# Minibinder design against Microgastrinae adenylate kinase isoenzyme F38B2.4

This site on adenylate kinase isoenzyme F38B2.4 from Microgastrinae mixes hydrophobic side chains with acidic and basic ones. A binder must cover the greasy surface without stranding the nearby charges away from water.

Target sequence: MTMKTIWVIGGPGCGKGTQCSKIIDKFGLLHLSSGDLLREEVASGSPRGASLQELMSKGLFVPTDVVLSLIKERMDKARGDGNIKGFLIDGYPRELEQGIQFEKDVCPVDLILFFDVKNETMKTRLLGRAAVSGRADDNEETIVKRIEIFNEKNSKIVEHYKDKVVKITAEGAVESIFDEASKALEPLFS

Starting binder, 85 residues: QYSFKQEELDNGKRAYSAMIFIYKSMGASEKEAKKRLKNFLIETAKKLEEEIKKNPSNKKKLKRFEKKAKLLLEVYKREEEAASQ

Computed backbone of the complex, before any changes:
Amino acid sequence: MTMKTIWVIGGPGCGKGTQCSKIIDKFGLLHLSSGDLLREEVASGSPRGASLQELMSKGLFVPTDVVLSLIKERMDKARGDGNIKGFLIDGYPRELEQGIQFEKDVCPVDLILFFDVKNETMKTRLLGRAAVSGRADDNEETIVKRIEIFNEKNSKIVEHYKDKVVKITAEGAVESIFDEASKALEPLFS
Amino acid sequence: QYSFKQEELDNGKRAYSAMIFIYKSMGASEKEAKKRLKNFLIETAKKLEEEIKKNPSNKKKLKRFEKKAKLLLEVYKREEEAASQ
């Protein structure tokens, strides 16, 4: 049995959440979002969840190798489930060292979907969201800096994994972007 | 460069203990958990120091995070000193 492992990367505002939902439905994948995993562990009421809540409520770091271990635990639990064809890893890695650690501790990545948008598109979408949310710290300067940090870290992932990265132009209609992502994934599941 | 009040150190000890517990709950020995936590905190502090130099407009927020990482490193050092006595 060959369960496939896919990482999803993309800048803030690229719309990958919508695409992830469509992809997991079409290909029968288990969606492992780093944020969801943390929230689920906290909500479970486990002693580990209480410790995570302690850190997060104080604005402290959750170590990245803890996040990786949560991902690995869910992957290991799902192995052998005939209904799951593979894993869609979302929100990890966010930098190259994390990707290298994933492959060392968990398994090789099979494909990386990069939902690529222009900086102007990311800025426009993030500014539009900030106007609706009313958050004071979501101003243009903060948003531009978030985009710069993403680009710096993301370029290192893409360069290192160039033979496994499929860039998806994420500028157009949702269905058009999904069709492109589906075409990239179909060879893995045929 | 940072000094820490006793209240901050007490809160830091609770956070330190929570981090150690999380690592151990995932199968790490206490020695391995402490090593992983120390390495994570050192790396985090270094990355924050570099980011502060690159992003002066976000300096106040980044320095809060840097202070927290260095607080936990200070707690780590004190815990190791206590264990050696």

Structures and effects alike came from computation, with nothing measured by experiment. Each design was built on the best so far, called the baseline. Mutated residues belong to the binder, and their contact partners to the target.

(1) Met19Val + Met26His + Leu48Val. Met19 had touched target Leu55, Leu48 target Phe61, and Met26 target Arg48, Val66, Ser69 and Leu70. Under these mutations, the predicted interface became far weaker. No reliable pose emerged, perhaps because three hydrophobic contacts were shortened or made polar at once.

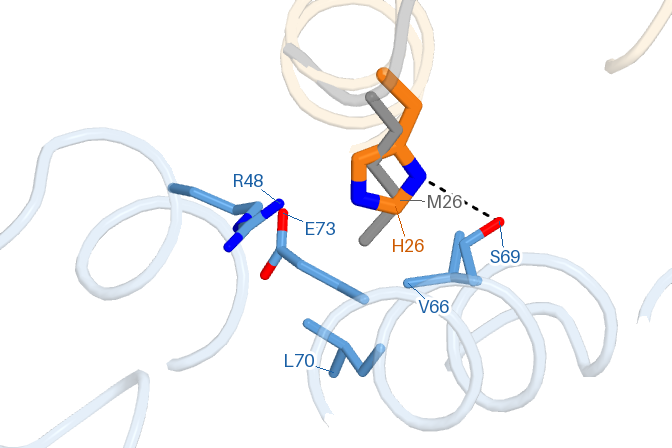
Met26His near target Arg48, Val66, Ser69, Leu70 and Glu73, with the old side chain gray, the new orange and the target blue. Only one of the repeated predictions is pictured each time, with dashes for its possible hydrogen bonds; the text counts only contacts that most of the models share.

(2) Glu43Lys. Glu43 had no lasting target contact. The binder carrying this mutation roughly matched the baseline in predicted binding. Lys43 formed a salt bridge with target Glu97, but water may have competed for both charges. It was not kept.

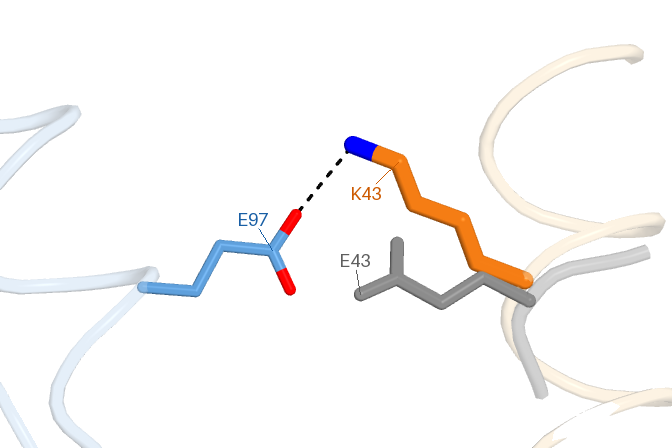
Glu43Lys with target Glu97.

(3) Met26Phe. Met26 had lain against target Arg48, Val66, Ser69 and Leu70. Compared with the baseline, the variant was predicted to bind tighter. Phe26 exchanged Val66 for Glu73, and binder Ser25 gained hydrogen bonds to target Arg48. The flat ring probably covered the leucine and the arginine's aliphatic stem well. This became the baseline.

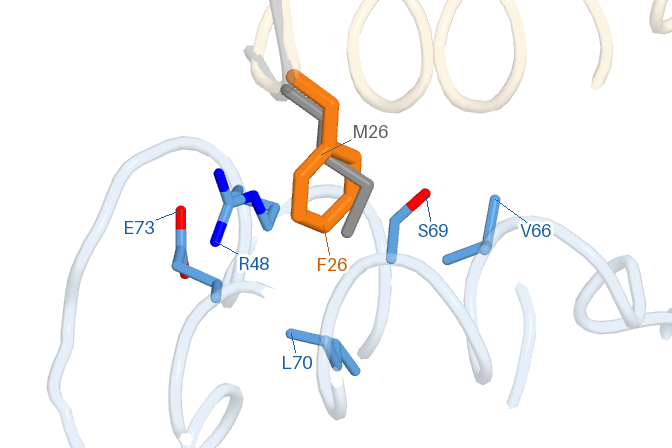
Met26Phe among target Arg48, Val66, Ser69, Leu70 and Glu73.

(4) Arg36Asn + Glu43Asn + Lys54His. Arg36 had grazed target Asp65, Glu43 had no stable partner, and Lys54 had paired with target Glu152. Against the baseline, the variant lost heavily on predicted affinity. It could not be placed confidently; removing two positive charges near target acids may have contributed.

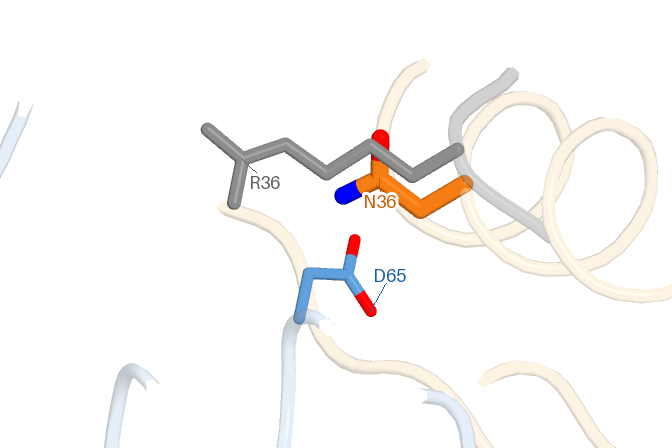
Arg36Asn near target Asp65, overlaid on the baseline pose.

(5) Ser25Gly + Phe40Leu + Phe65Ala. Ser25 had hydrogen-bonded to target Arg48, both phenylalanines had touched target Phe61, and Phe40 also Pro63. Predicted binding was sharply down, with no dependable pose. Losing the serine hydroxyl and two rings could have loosened both patches, and glycine may have destabilized the first helix.

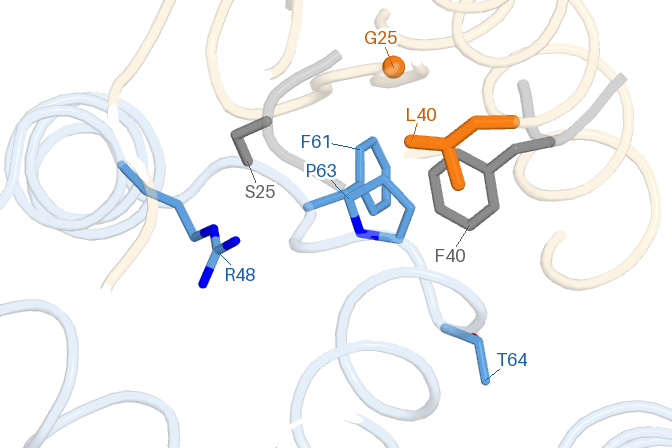
Phe40Leu and Ser25Gly near target Arg48, Phe61 and Pro63, overlaid on the baseline pose.

(6) Asn11Met + Met19Tyr + Asn58Leu. Asn11 had brushed target Lys58, Met19 had touched target Leu55 and Phe61, and binder Asn58 had no regular partner. The variant was a stronger predicted binder than the baseline. Tyr19 added Pro63 and a hydrogen bond to the Phe61 backbone, Met11 settled against target Lys58, and Leu58 met target Thr142. Any of these could have helped, and all three mutations were carried forward.

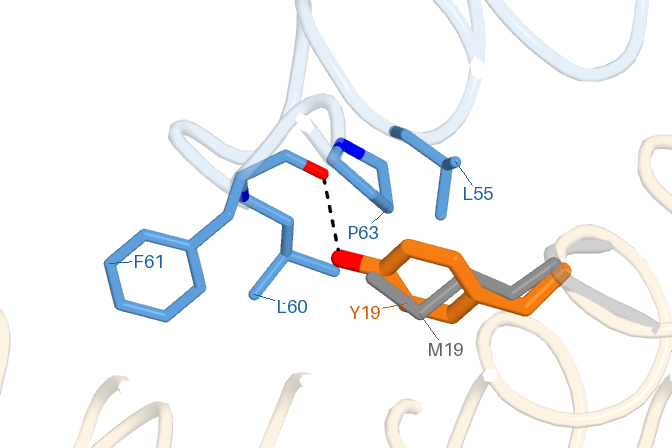
Met19Tyr with target Leu55, Leu60, Phe61 and Pro63.

(7) Phe21Tyr + Ser25Met + Leu48Val. Phe21 had rested on target Pro47 and Arg48, Ser25 had bonded to that arginine, and binder Leu48 had touched target Phe61. With these mutations, the modelled interface became much weaker. Tyr21 kept only Pro47, Met25 touched Arg48 without hydrogen bonds, and Val48 lost Phe61, as did binder Tyr19 and Ala69. Both patches apparently suffered.

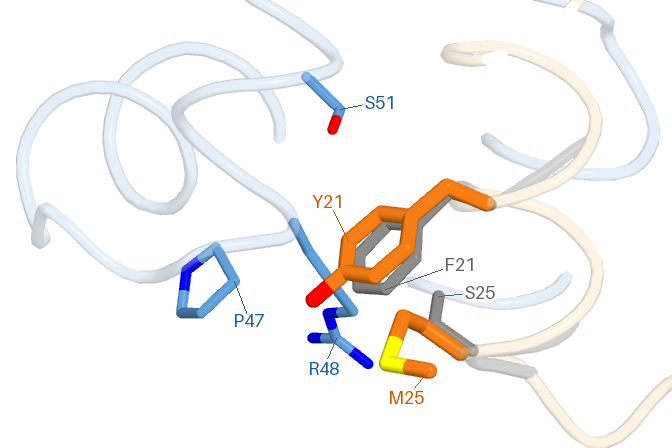
Phe21Tyr and Ser25Met beside target Pro47, Arg48 and Ser51.

(8) Phe21Lys + Ser57Val + Phe65Asp. Phe21 had contacted target Pro47 and Arg48, Ser57 had skimmed target Glu141, and Phe65 had touched target Phe61. This binder outperformed the baseline in predicted binding. Lys21 only grazed target Ser51, binder Asp65 still met Phe61, and Val57, in a loop, covered target Glu141 and Thr142. Binder Arg14 gained a salt bridge to target Glu54, and Ala18 and Ile22 gained contacts, suggesting a better-seated first helix. The trio entered the baseline.

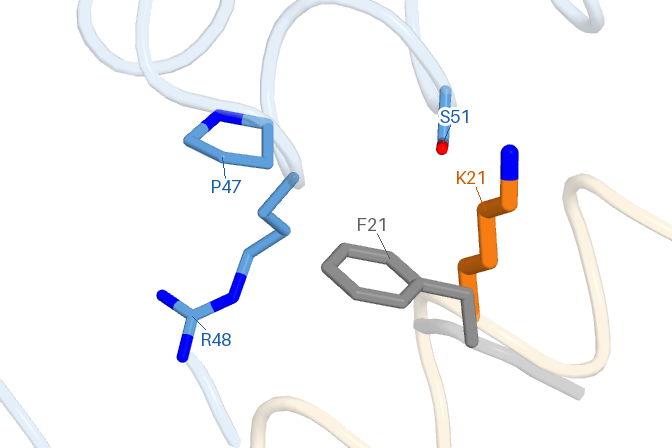
Phe21Lys near target Pro47, Arg48 and Ser51.

(9) Arg36Lys + Val57Ala + Asp65Glu. Arg36 had grazed target Asp65, Val57 had covered target Glu141 and Thr142, and binder Asp65 had touched target Phe61. Variant and baseline were predicted to bind about equally. Ala57 lost Thr142, while the other two kept their charges and partners, which may explain the tolerance. The baseline stayed.

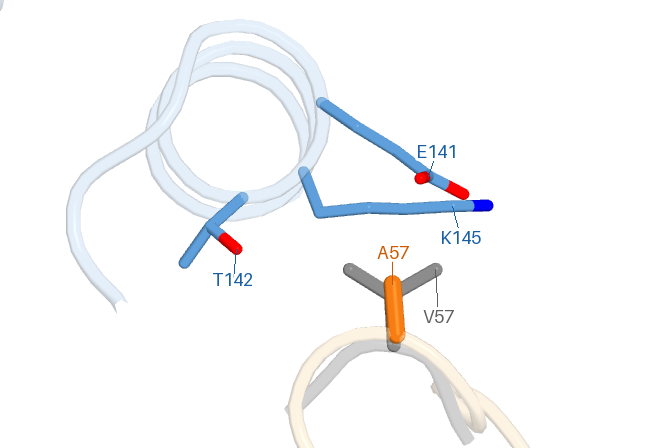
Val57Ala near target Glu141, Thr142 and Lys145.

(10) Met11Tyr + Ser25Ile + Lys47Tyr. Met11 had touched target Lys58, Ser25 had bonded to target Arg48, and Lys47 had just reached target Glu95. The variant lost badly to the baseline on predicted affinity. The tyrosines hydrogen-bonded to the target's Lys58 backbone and Lys153, but Ile25 only leaned on Pro47 and Arg48, and binder Arg14 lost its salt bridge. The new bonds apparently could not replace the old.

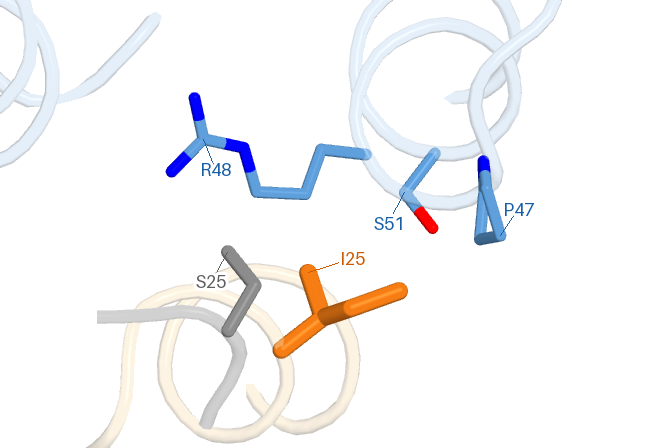
Ser25Ile beside target Pro47, Arg48 and Ser51.

(11) Ala18Lys + Tyr19Arg + Lys60Met. Ala18 had sat against target Ser51, Glu54 and Leu55; Tyr19 had engaged target Leu55, Pro63 and the Phe61 backbone; Lys60 had no steady partner. Computed binding was far down. Lys18 paired with Glu54 in place of binder Arg14 and left Leu55, Arg19 lost Pro63, and Met60 brushed target Asp137. Long charged chains probably suited the hydrophobic patch poorly.

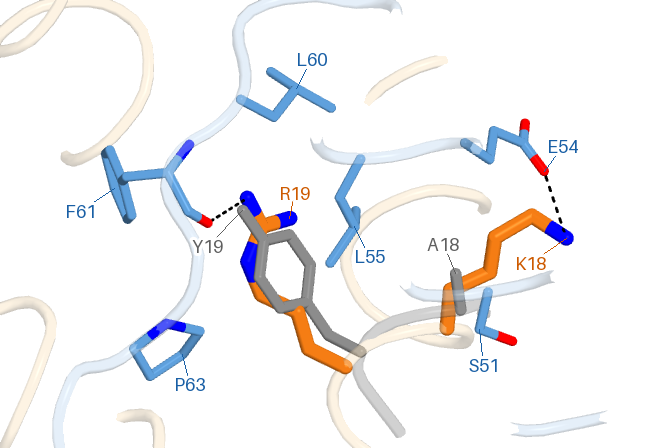
Tyr19Arg and Ala18Lys with target Ser51, Glu54, Leu55, Phe61 and Pro63.

(12) Arg14Met + Phe40Ile + Leu72Lys. Arg14 had paired with target Glu54, Phe40 had touched target Phe61 and Pro63, and Leu72 had met Phe61. The variant was a much weaker predicted binder than the baseline. Ile40 kept both partners and added target Asp65, but Met14 could not form the salt bridge and Lys72 put a charge beside Phe61. Either of these last two could have been costly.

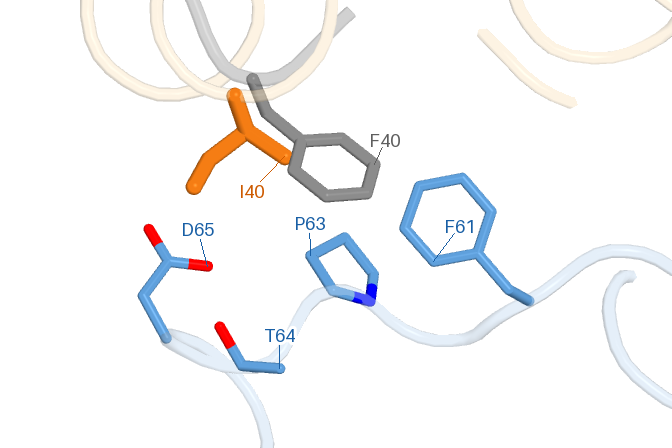
Phe40Ile with target Phe61, Pro63, Thr64 and Asp65.

(13) Tyr23Lys + Phe26Gln + Asp65Met. Tyr23 had covered target Pro63 and Val66 and hydrogen-bonded to target Asp65. Phe26 had touched target Arg48, Ser69 and Leu70, and binder Asp65 target Phe61. Under these mutations, the predicted interface weakened greatly. Met65 retained Phe61, but Lys23 made only a salt bridge to target Asp65, Gln26 made glancing contacts, and binder Ser25 lost Arg48. Losing both rings likely uncovered hydrophobic surface.

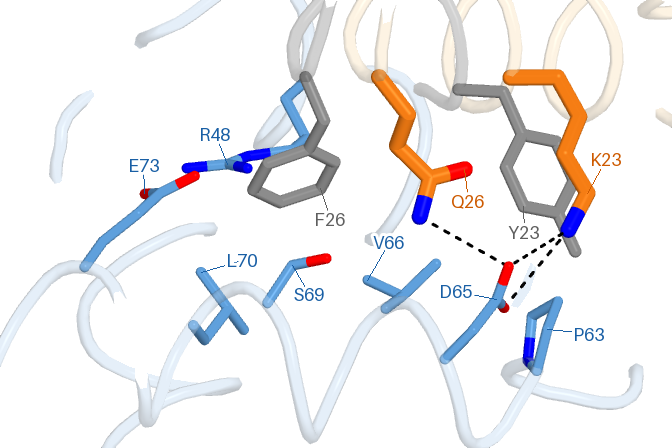
Phe26Gln and Tyr23Lys near target Arg48, Pro63, Asp65, Val66, Ser69 and Leu70.

(14) Phe40Val + Val57Leu + Ala69Val. Phe40 had touched target Phe61 and Pro63, Val57 target Glu141 and Thr142, and Ala69 target Phe61. This binder about matched the baseline in modelled binding and was not kept. Val40 held both partners, Leu57 kept only Glu141, and Val69 hardly reached Phe61. Binder Leu41 now met Phe61, perhaps compensating, so a ring at position 40 appeared dispensable here.

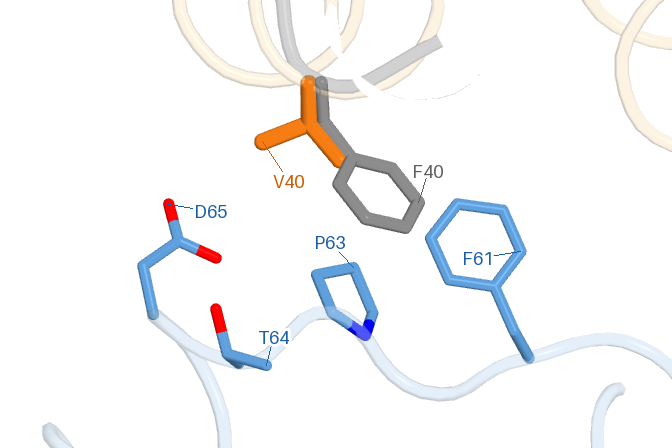
Phe40Val with target Phe61, Pro63, Thr64 and Asp65.

(15) Ala18Met + Leu58Gln + Leu72Ser. Ala18 had contacted target Ser51, Glu54 and Leu55, Leu58 target Thr142 and Lys145, and Leu72 target Phe61. Relative to the baseline, the variant was predicted to bind more weakly. Met18 lost Glu54, Gln58 lost Lys145, and Ser72 had no lasting contact. Reduced hydrophobic cover or crowding at position 18 may have been responsible.

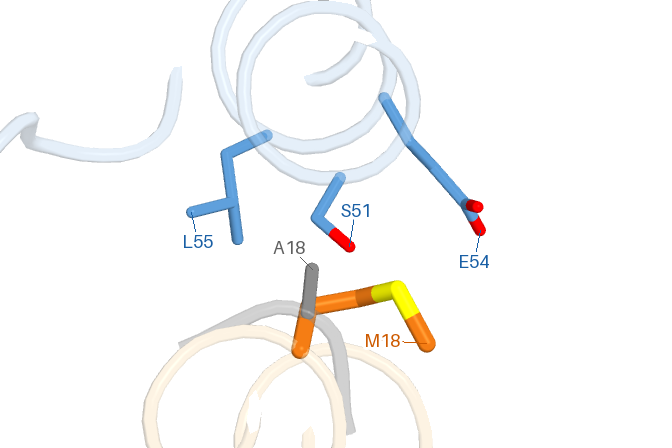
Ala18Met against target Ser51, Glu54 and Leu55.

(16) Ala15Tyr + Tyr19Trp + Thr44Met. Ala15 had grazed target Leu55 and Leu60, Tyr19 had engaged target Leu55, Pro63 and the Phe61 backbone, and Thr44 had touched Phe61. Against the baseline, the variant lost by a wide margin on predicted affinity. Both new rings touched more residues and Met44 kept Phe61, but the backbone hydrogen bond vanished and binder Met11, Ala18 and Ile22 each lost a contact. The bulk may have displaced the helix.

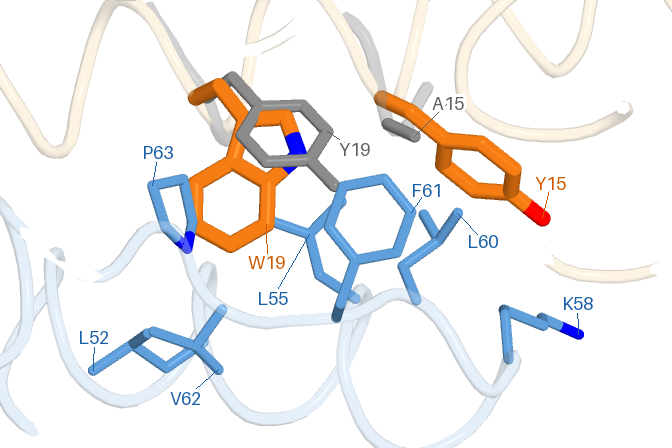
Tyr19Trp and Ala15Tyr among target Leu52, Leu55, Lys58, Leu60, Phe61, Val62 and Pro63.

(17) Phe26Ile + Lys68Asp + Leu72Phe. Phe26 had touched target Arg48, Ser69 and Leu70; Lys68 had bonded to the target's Gly59 backbone and lain along Leu60 and Phe61; Leu72 had met Phe61. Predicted binding was steeply down. Ile26 reached only target Val66 and Ser69, while Asp68 and Phe72 touched only Leu60. Weakened holds on both Arg48 and Phe61 were the likely cause.

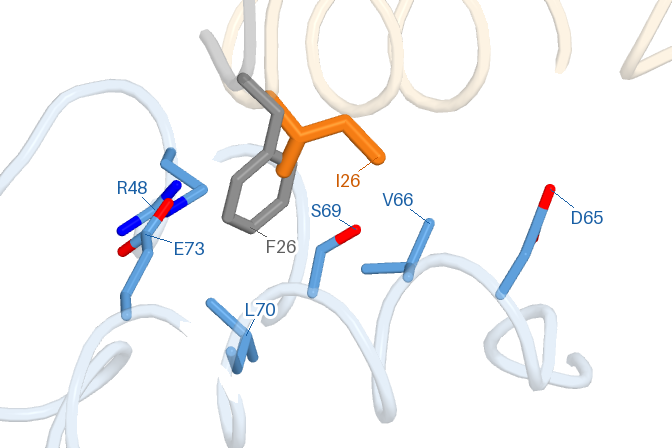
Phe26Ile near target Arg48, Val66, Ser69 and Leu70.

Design 8 was the best overall, with a confidently modelled interface and far better predicted binding than the start. It carried Asn11Met + Met19Tyr + Phe21Lys + Met26Phe + Ser57Val + Asn58Leu + Phe65Asp.

Final sequence: QYSFKQEELDMGKRAYSAYIKIYKSFGASEKEAKKRLKNFLIETAKKLEEEIKKNPVLKKKLKRDEKKAKLLLEVYKREEEAASQ

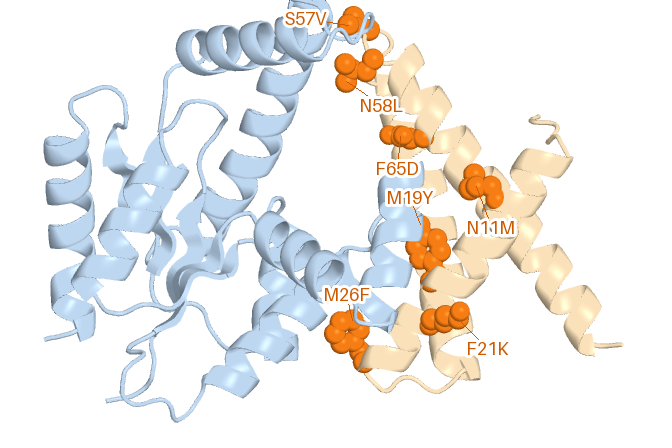
The final complex, with the target pale blue, the binder pale orange and side chains changed from the start as orange spheres.

The predictions favored a first helix covering target Leu55, Pro63, Val66 and Leu70, using a small Ala18, a hydrophobic Ile22 and rings at binder positions 19, 23 and 26. Only Phe26 improved the prediction alone; the other preferences were inferred from contacts and grouped mutations. Favored polar links joined binder Tyr19 to the target's Phe61 backbone, Tyr23 to target Asp65, Ser25 to target Arg48, Arg14 to target Glu54, and Lys68 to the target's Gly59 backbone.

Target Phe61 appeared to want nonpolar cover, from Leu72 and from phenylalanine or valine at binder position 40, although position 65 accepted an acid. In the binder's loop, Leu58 was favored and position 57 tolerated several aliphatic sizes. The predictions argued against replacing Ser25 or Leu72, crowding positions 15, 18 and 19, and trading hydrophobic cover for salt bridges.